The target was a bacterial restriction endonuclease subunit S, or possibly one domain of it. Its binding site was a broad, largely helical surface, with hydrophobic patches bordered by charged residues, a short strand and several loops.

Target sequence: MELERFKKLDDYLVESGLKDYDLTAKEKNVLEDFKNGLLNWSEFKIDNLFEIATGRDVIISKVTKGDIPLISHQHTNNGITEKIKQLYNRRLFNYKDTLPLADRGVFLATTQNENFHIGTRVKALKFKDGEKNIKNRLFFVGSINKLQVLFTDYSSNATDNLPNLKIKILTNKKRPNYELMETLISAIQKLVIKDIVLYVNKKING

Starting design, a 67-residue minibinder: MIRIRVPLILFQSVSEALEILKKRGLISFLYEVTDGGIIFTIPVPDDPELEKALEEALKKFLKKFEE

Computed backbone of the complex, before any changes:
């Protein structure tokens, strides 16, 4: 038995706030409603939810290595092409209110865990109504990325109409329901821990 | 090696599970954005029991979200 493996998993779950993977009653109800199509969804234009930032982008050939993630059109590594020295003549985006969206060669939004710069083929989607916690940012990443089915051509300039594209989110009386979106993501994360991580750990440890 | 397609709505959640296993030193993984979603490629060097368990878990989890 590998004692180090057990300690690493438990330590990671504690550090990440994921040790409590039992679904609450509210989480069970939201997940059941999601599966049965009983949740209230509404469509919103991207331009109604986000300020879209373009221009004044970092040119990767002119940077020095450092600690700030540079987000590019790369479809790997959560979009991080390189970590660079902060550039004070370029925008540093607040990860808590801004989702980078790679928009050429791939259509992929992500959420970051630290402030970031963007490259020339990336847009920054800043929530008009302020900062969001990680679970709400993850919900919107998922909703935005469903638009990818509309943009299958790597040479396509598909984001020219981005402000008018619509995403579906959970609502209460036609307004965003951030608490419900958070609850659904929390339920999914707990299922991921139970059904994938813990299952695998049990199978390999006996 | 595991190659598995994941719907975009589940991308971040599955990525988080794989990241937990990666931080424990059990796997590595890459993903590729495609027309139909995300393909994860998950090398599991010299551990066929882990590879089988992980692939089984991923397939079973994904079946819960088929519509």

Nothing was tested at the bench: all structures and effects on binding were computed. Each step mutated the reference, meaning the best binder up to that point.

Step 1 paired R24Y in the binder's helix 1 with A53I in helix 2, and predicted binding held about steady. R24 had hydrogen-bonded to target N201 and the R5 backbone and touched L9, whereas Y24 lay against target K8, L9 and Y12. Binder position 53 moved from target K203 to Y199. New packing may have offset the lost polar contacts. The reference was unchanged.

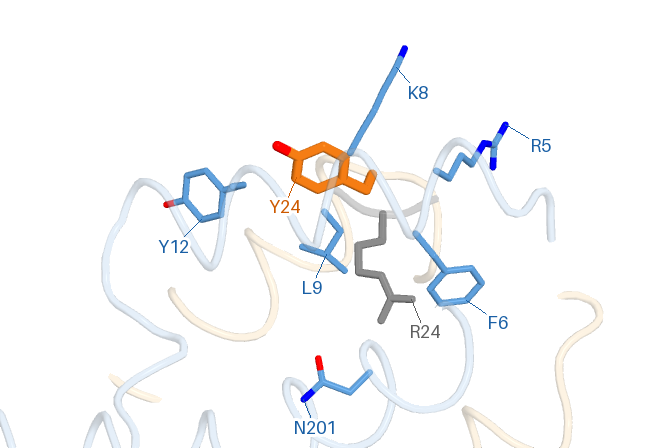
R24Y near target R5, K8, L9, Y12 and N201, with the old side chain in gray, the new one in orange and target residues in blue. In every panel, a dashed line is a polar contact in that particular model; the discussion ignores those that don't recur across predictions.

Step 2, Q12K with R24Q, gave a variant expected to associate far less readily than the reference. It had no reliable placement on the target. Binder Q12 had rested on target L138 and V141, a hydrophobic spot that may have suited a charge poorly, but the loss of arginine at binder position 24 could also have mattered.

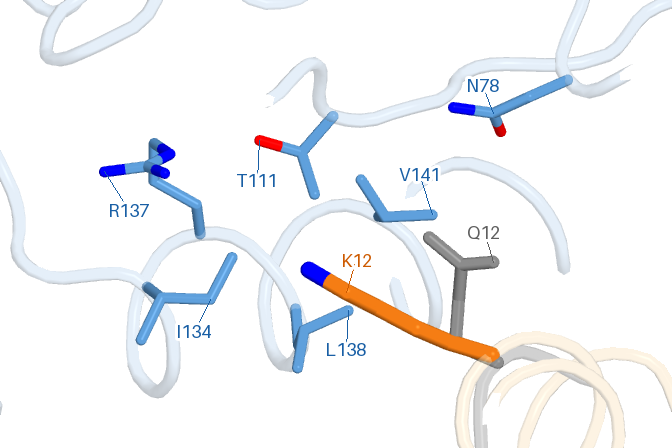
Q12K, laid onto the earlier design's pose, near target N78, T111, R137, L138 and V141.

All told, the A57L variant of step 3 was predicted to bind more weakly. In helix 2, A57 had sat against target Y199. L57 only grazed target D195, and the whole binder shifted, giving up contacts with target V141, Q189 and V197. Leucine was probably too bulky for this close approach.

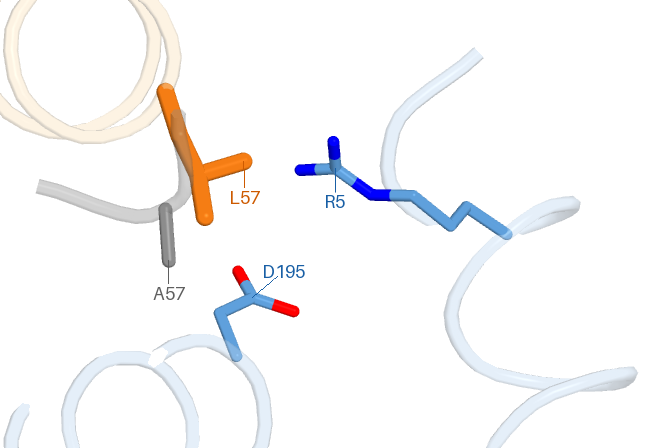
A57L near target D195, with the old binder laid onto the new pose.

For step 4, Q12L, K64R and F65Q, the computed verdict was far worse binding. No dependable complex emerged. In the reference, Q12 met target L138 and V141, while in helix 2 K64 formed a salt bridge with target D195 and F65 covered target L31 and F34. A polar glutamine on that greasy patch was a plausible cause, though it was not isolated.

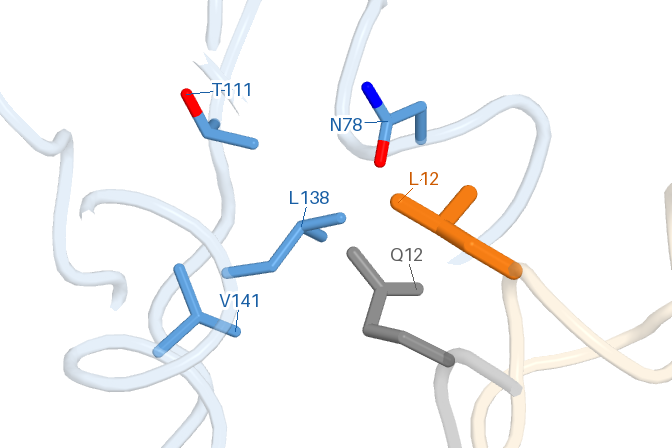
Q12L with target N78, T111, L138 and V141.

Step 5 combined I20Y, R24Y and D35L, and the modelled variant associated far less readily. Its position on the target was uncertain. Binder I20 had contacted target Y12 and V197, and the loop residue D35 had touched target T152. Tyrosines a helical turn apart may have crowded the area around target Y12.

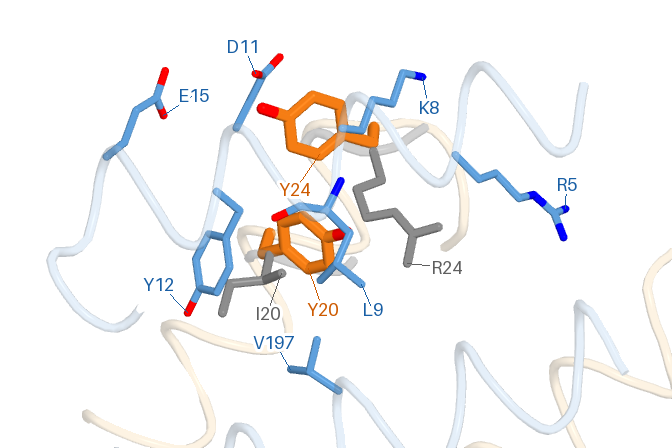
I20Y and R24Y with target R5, K8, L9, Y12 and V197.

Overall, V33P in step 6 was predicted to bind more strongly. In strand 2, proline kept valine's contacts with target H75, V106, L108 and Q148, and nearby binder Y31 gained a backbone-to-backbone hydrogen bond with target H75. Proline restricts the backbone and may have held the strand in a shape suited to this pairing. The variant became the reference, despite losing binder E16's hydrogen bond to target Q189 and D35's contact with target T152.

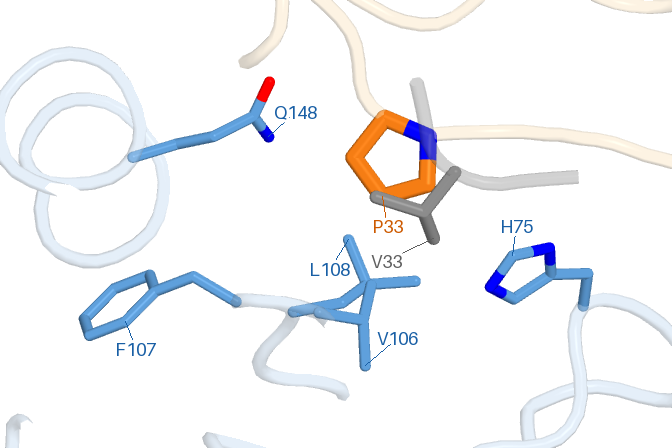
V33P with target H75, V106, L108 and Q148.

Step 7 tried R24Y alone, and predicted binding worsened. R24 had been hydrogen-bonded to target N201, though close to the like charge of target R5. Y24 again lay on target K8, L9 and Y12, while binder L26 left target I204. Here the aromatic packing apparently did not repay what was lost, and V33P remained the only mutation kept.

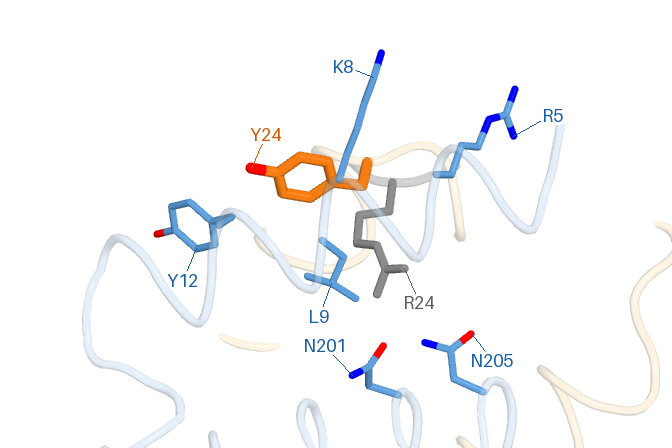
R24Y with target R5, K8, L9, Y12 and N201.

The L50I variant of step 8 was computed to associate far less readily. L50, in helix 2, had leaned on target I204, but I50 made no lasting contact. Farther away, binder Y31 lost a hydrogen bond to the target G79 backbone and P33 left target L108. Isoleucine branches near the backbone and suits helices less well than leucine, which may have disturbed the binder's seating.

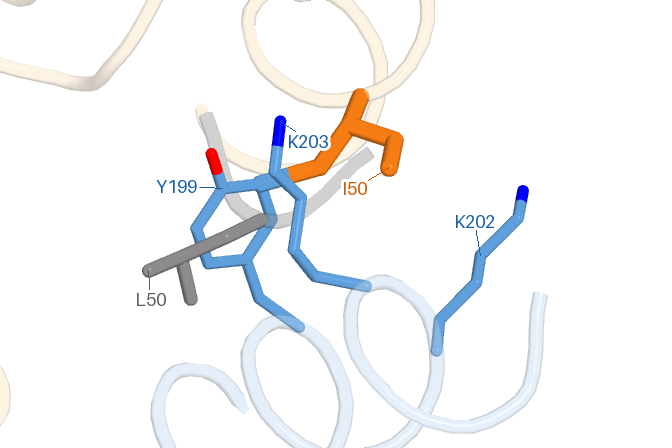
L50I near target Y199, K202 and K203, with the old binder laid onto the new pose.

Taken together, L8A, S13I and K64Y in step 9 were predicted to strengthen binding. In helix 1, A8 kept leucine's contacts with target N145 and K146. S13 had only brushed the target, whereas I13 settled among target I185, I188, Q189 and V192. Y64 gave up lysine's salt bridge with target D195 and backbone hydrogen bond to K35, instead packing against target L31, K35 and L191 and hydrogen-bonding to E32. Better coverage of hydrophobic surface was the likely gain, though no mutation could be credited alone. All three entered the reference.

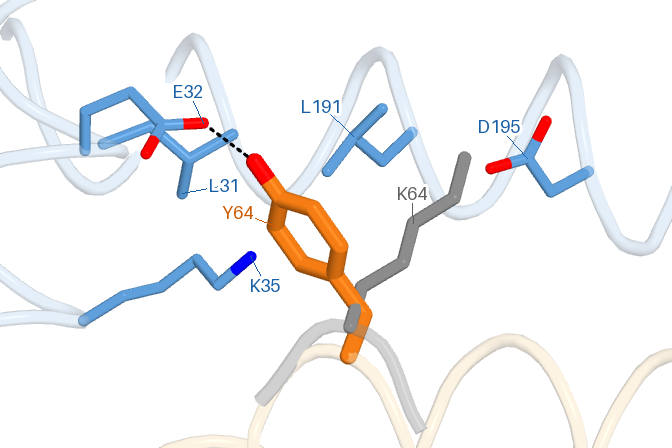
K64Y with target L31, E32, K35, L191 and D195.

With I13Y, L30E and F61E in step 10, predicted binding fell sharply. Y13 reached target L138 but lost V192, and E30 in strand 2 loosened the contact with target T76. In helix 2, F61 had covered target L191, V192 and I196, whereas E61 kept only I196 of these and sat beside the like charge of target D195. Repulsion and lost hydrophobic burial probably both contributed.

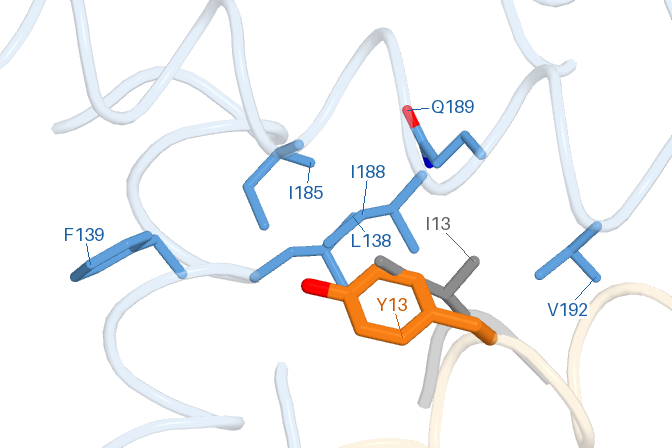
I13Y with target L138, I185, I188, Q189 and V192.

Step 11, E19R with I20V, yielded a variant expected to associate less readily. Binder position 19 stayed peripheral, skimming target N78 instead of N77. V20 still met target Y12 but no longer reached V197, suggesting that valine was slightly too short.

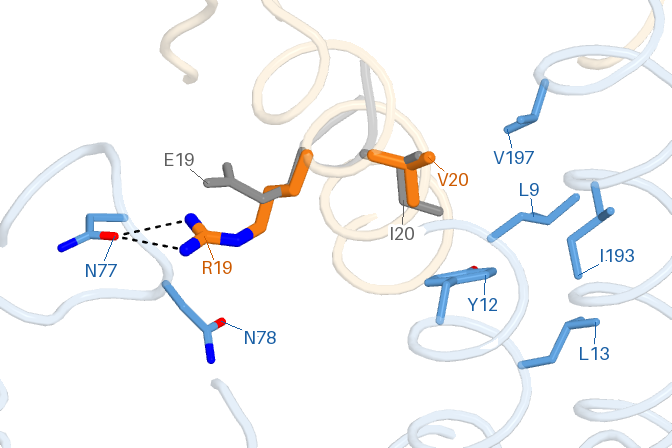
I20V and E19R with target Y12, N77, N78 and V197.

On balance, L10Y, L26Y and F65Y in step 12 were predicted to weaken binding. Y10 and Y26 kept their respective contacts with target I188 and I204. Y65 retained target L31 and L191 but lost F34 and I188, and binder F61 and Y64 also shed contacts. The added hydroxyl at position 65 may have fitted this nonpolar patch badly.

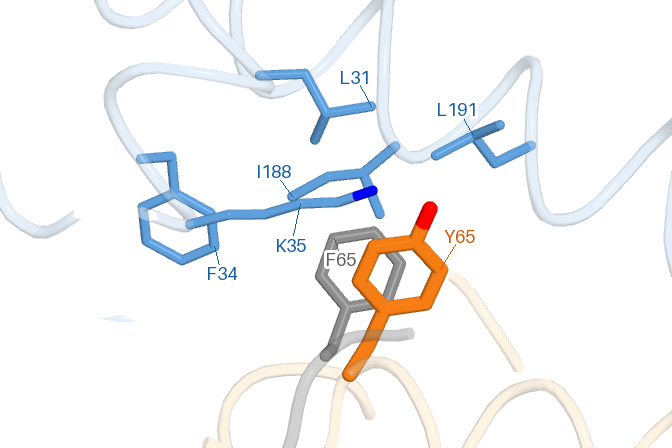
F65Y with target L31, F34, I188 and L191.

The computed verdict on step 13, R24Y with G37S, was improved binding. Y24 exchanged the hydrogen bond with target N201 for packing on K8, L9 and Y12. In strand 3, G37 had scarcely met target Q148, while S37 hydrogen-bonded to it through the backbone. Binder L21 also gained target I196, and G25 a backbone hydrogen bond to target R5. Since R24Y alone had fared worse on an earlier reference, the benefit may have depended on S37 or on the step 9 mutations. Both new mutations joined the reference.

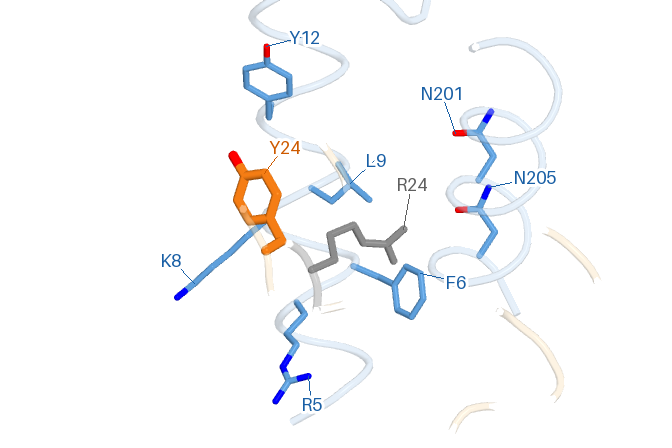
R24Y with target R5, K8, L9, Y12 and N201.

Step 14 brought I20E, L26M and P45L, a variant modelled to associate far less readily. E20 still touched target Y12, but put a charge where a hydrocarbon had been. The loop residue L26 had rested on target R5 and F6, whereas M26 only grazed V200 and I204. Binder position 45 made no lasting contact either way. Binder A17, L21 and G25 also lost contacts, suggesting that this end of helix 1 had loosened.

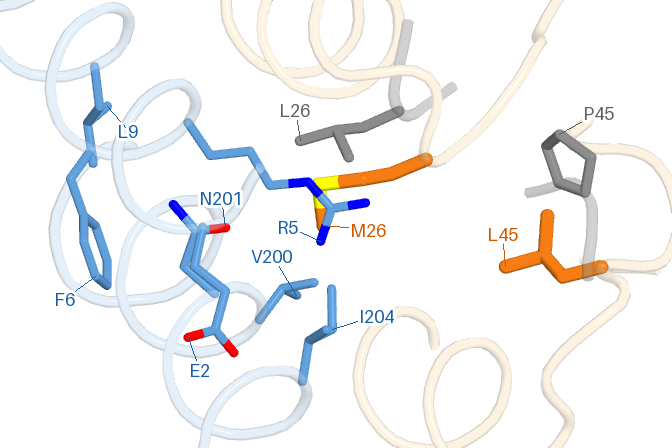
L26M and P45L with target R5, F6, V200 and I204.

All told, I9D, A17L and P43E in step 15 left predicted binding about the same. D9 kept target G142 and added K146, a complementary charge. L17 extended from target V192 to I196, but binder L21 lost I196, so the larger side chain may merely have taken over a neighbour's job. Binder position 43 stayed clear of the target. The reference stood.

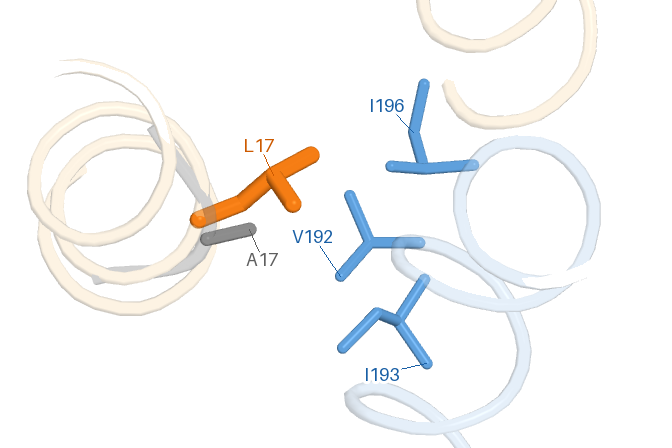
A17L with target V192, I193 and I196.

For L54F and Y64V in step 16, predicted binding was far worse. L54, in helix 2, had contacted target I196, but F54 found no stable partner. V64 touched target F34 in place of L31, K35 and L191, and the backbone hydrogen bonds from binder D35 and S37 to target Q148 disappeared. Enlarging one hydrophobic residue while shrinking another probably unseated the helix.

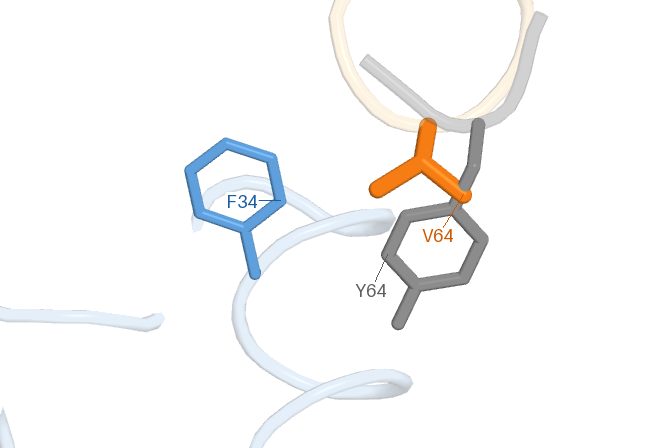
Y64V near target F34, with the old binder laid onto the new pose.

Step 17, T34D, D35G and I38V, was expected to associate about as readily as the reference. Binder D34 gained a backbone hydrogen bond to target Q148, while positions 35 and 37 lost theirs. V38, like I38, only skirted target L108 and Q148. This turn seemed able to engage target Q148 in more than one way. The mutations were not kept.

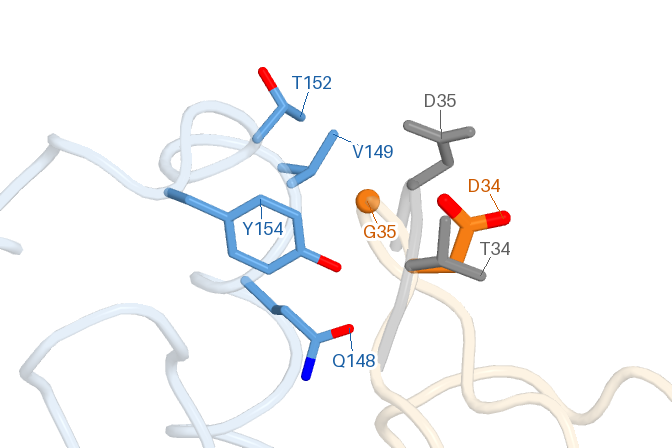
D35G and T34D with target Q148, V149, T152 and Y154.

The L10D variant of step 18 was predicted to bind more weakly. In helix 1, L10 had packed against target I188, which D10 hardly reached. A short, charged side chain was presumably a poor partner for that hydrophobic surface.

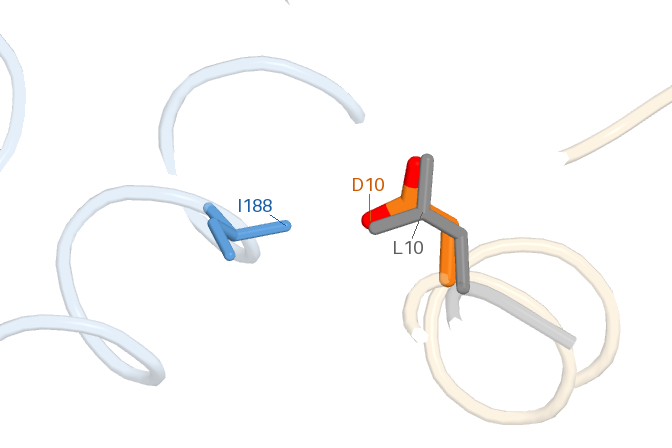
L10D with target I188.

The best design overall came from step 13 and carried L8A, S13I, R24Y, V33P, G37S and K64Y. It was predicted to bind far better than the starting design, with a confidently modelled interface.

Final sequence: MIRIRVPAILFQIVSEALEILKKYGLISFLYEPTDGSIIFTIPVPDDPELEKALEEALKKFLKYFEE

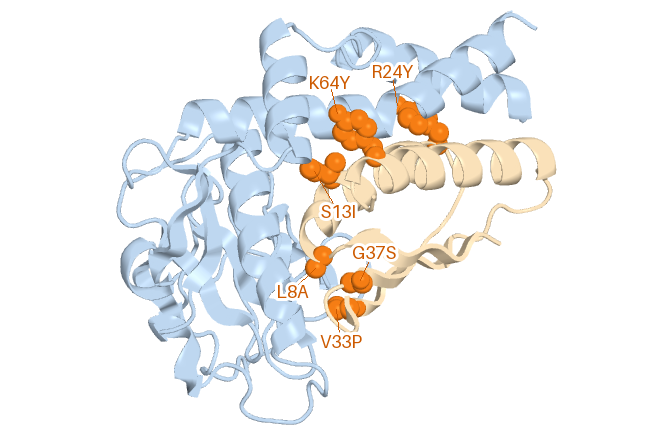
The final complex, with the target in pale blue, the binder in pale orange and side chains that differ from the start as orange spheres.

The predictions favored hydrophobic coverage of the target helix bearing I188, L191, V192 and I196, supplied by binder L10, I13, L21, L54 and F61. Binder Y64 and F65 extended that coverage to target L31 and F34. Around target Y12, the preferred design had isoleucine at binder position 20 and tyrosine at 24, although that tyrosine appeared only conditionally useful. At the binder's sheet, the predictions favored P33, with Y31 paired to target H75 and backbone hydrogen bonds to target Q148. Binder Q12, hydrogen-bonded to target N78 and the T111 backbone, was best left in place, though it was never changed alone.

The clearest things to avoid, each from a single mutation, were aspartate at binder position 10, isoleucine at 50 and leucine in place of the small A57. Combined mutations also argued, less directly, against charged or polar side chains at binder positions 20, 61 and 65, particularly an acid beside target D195.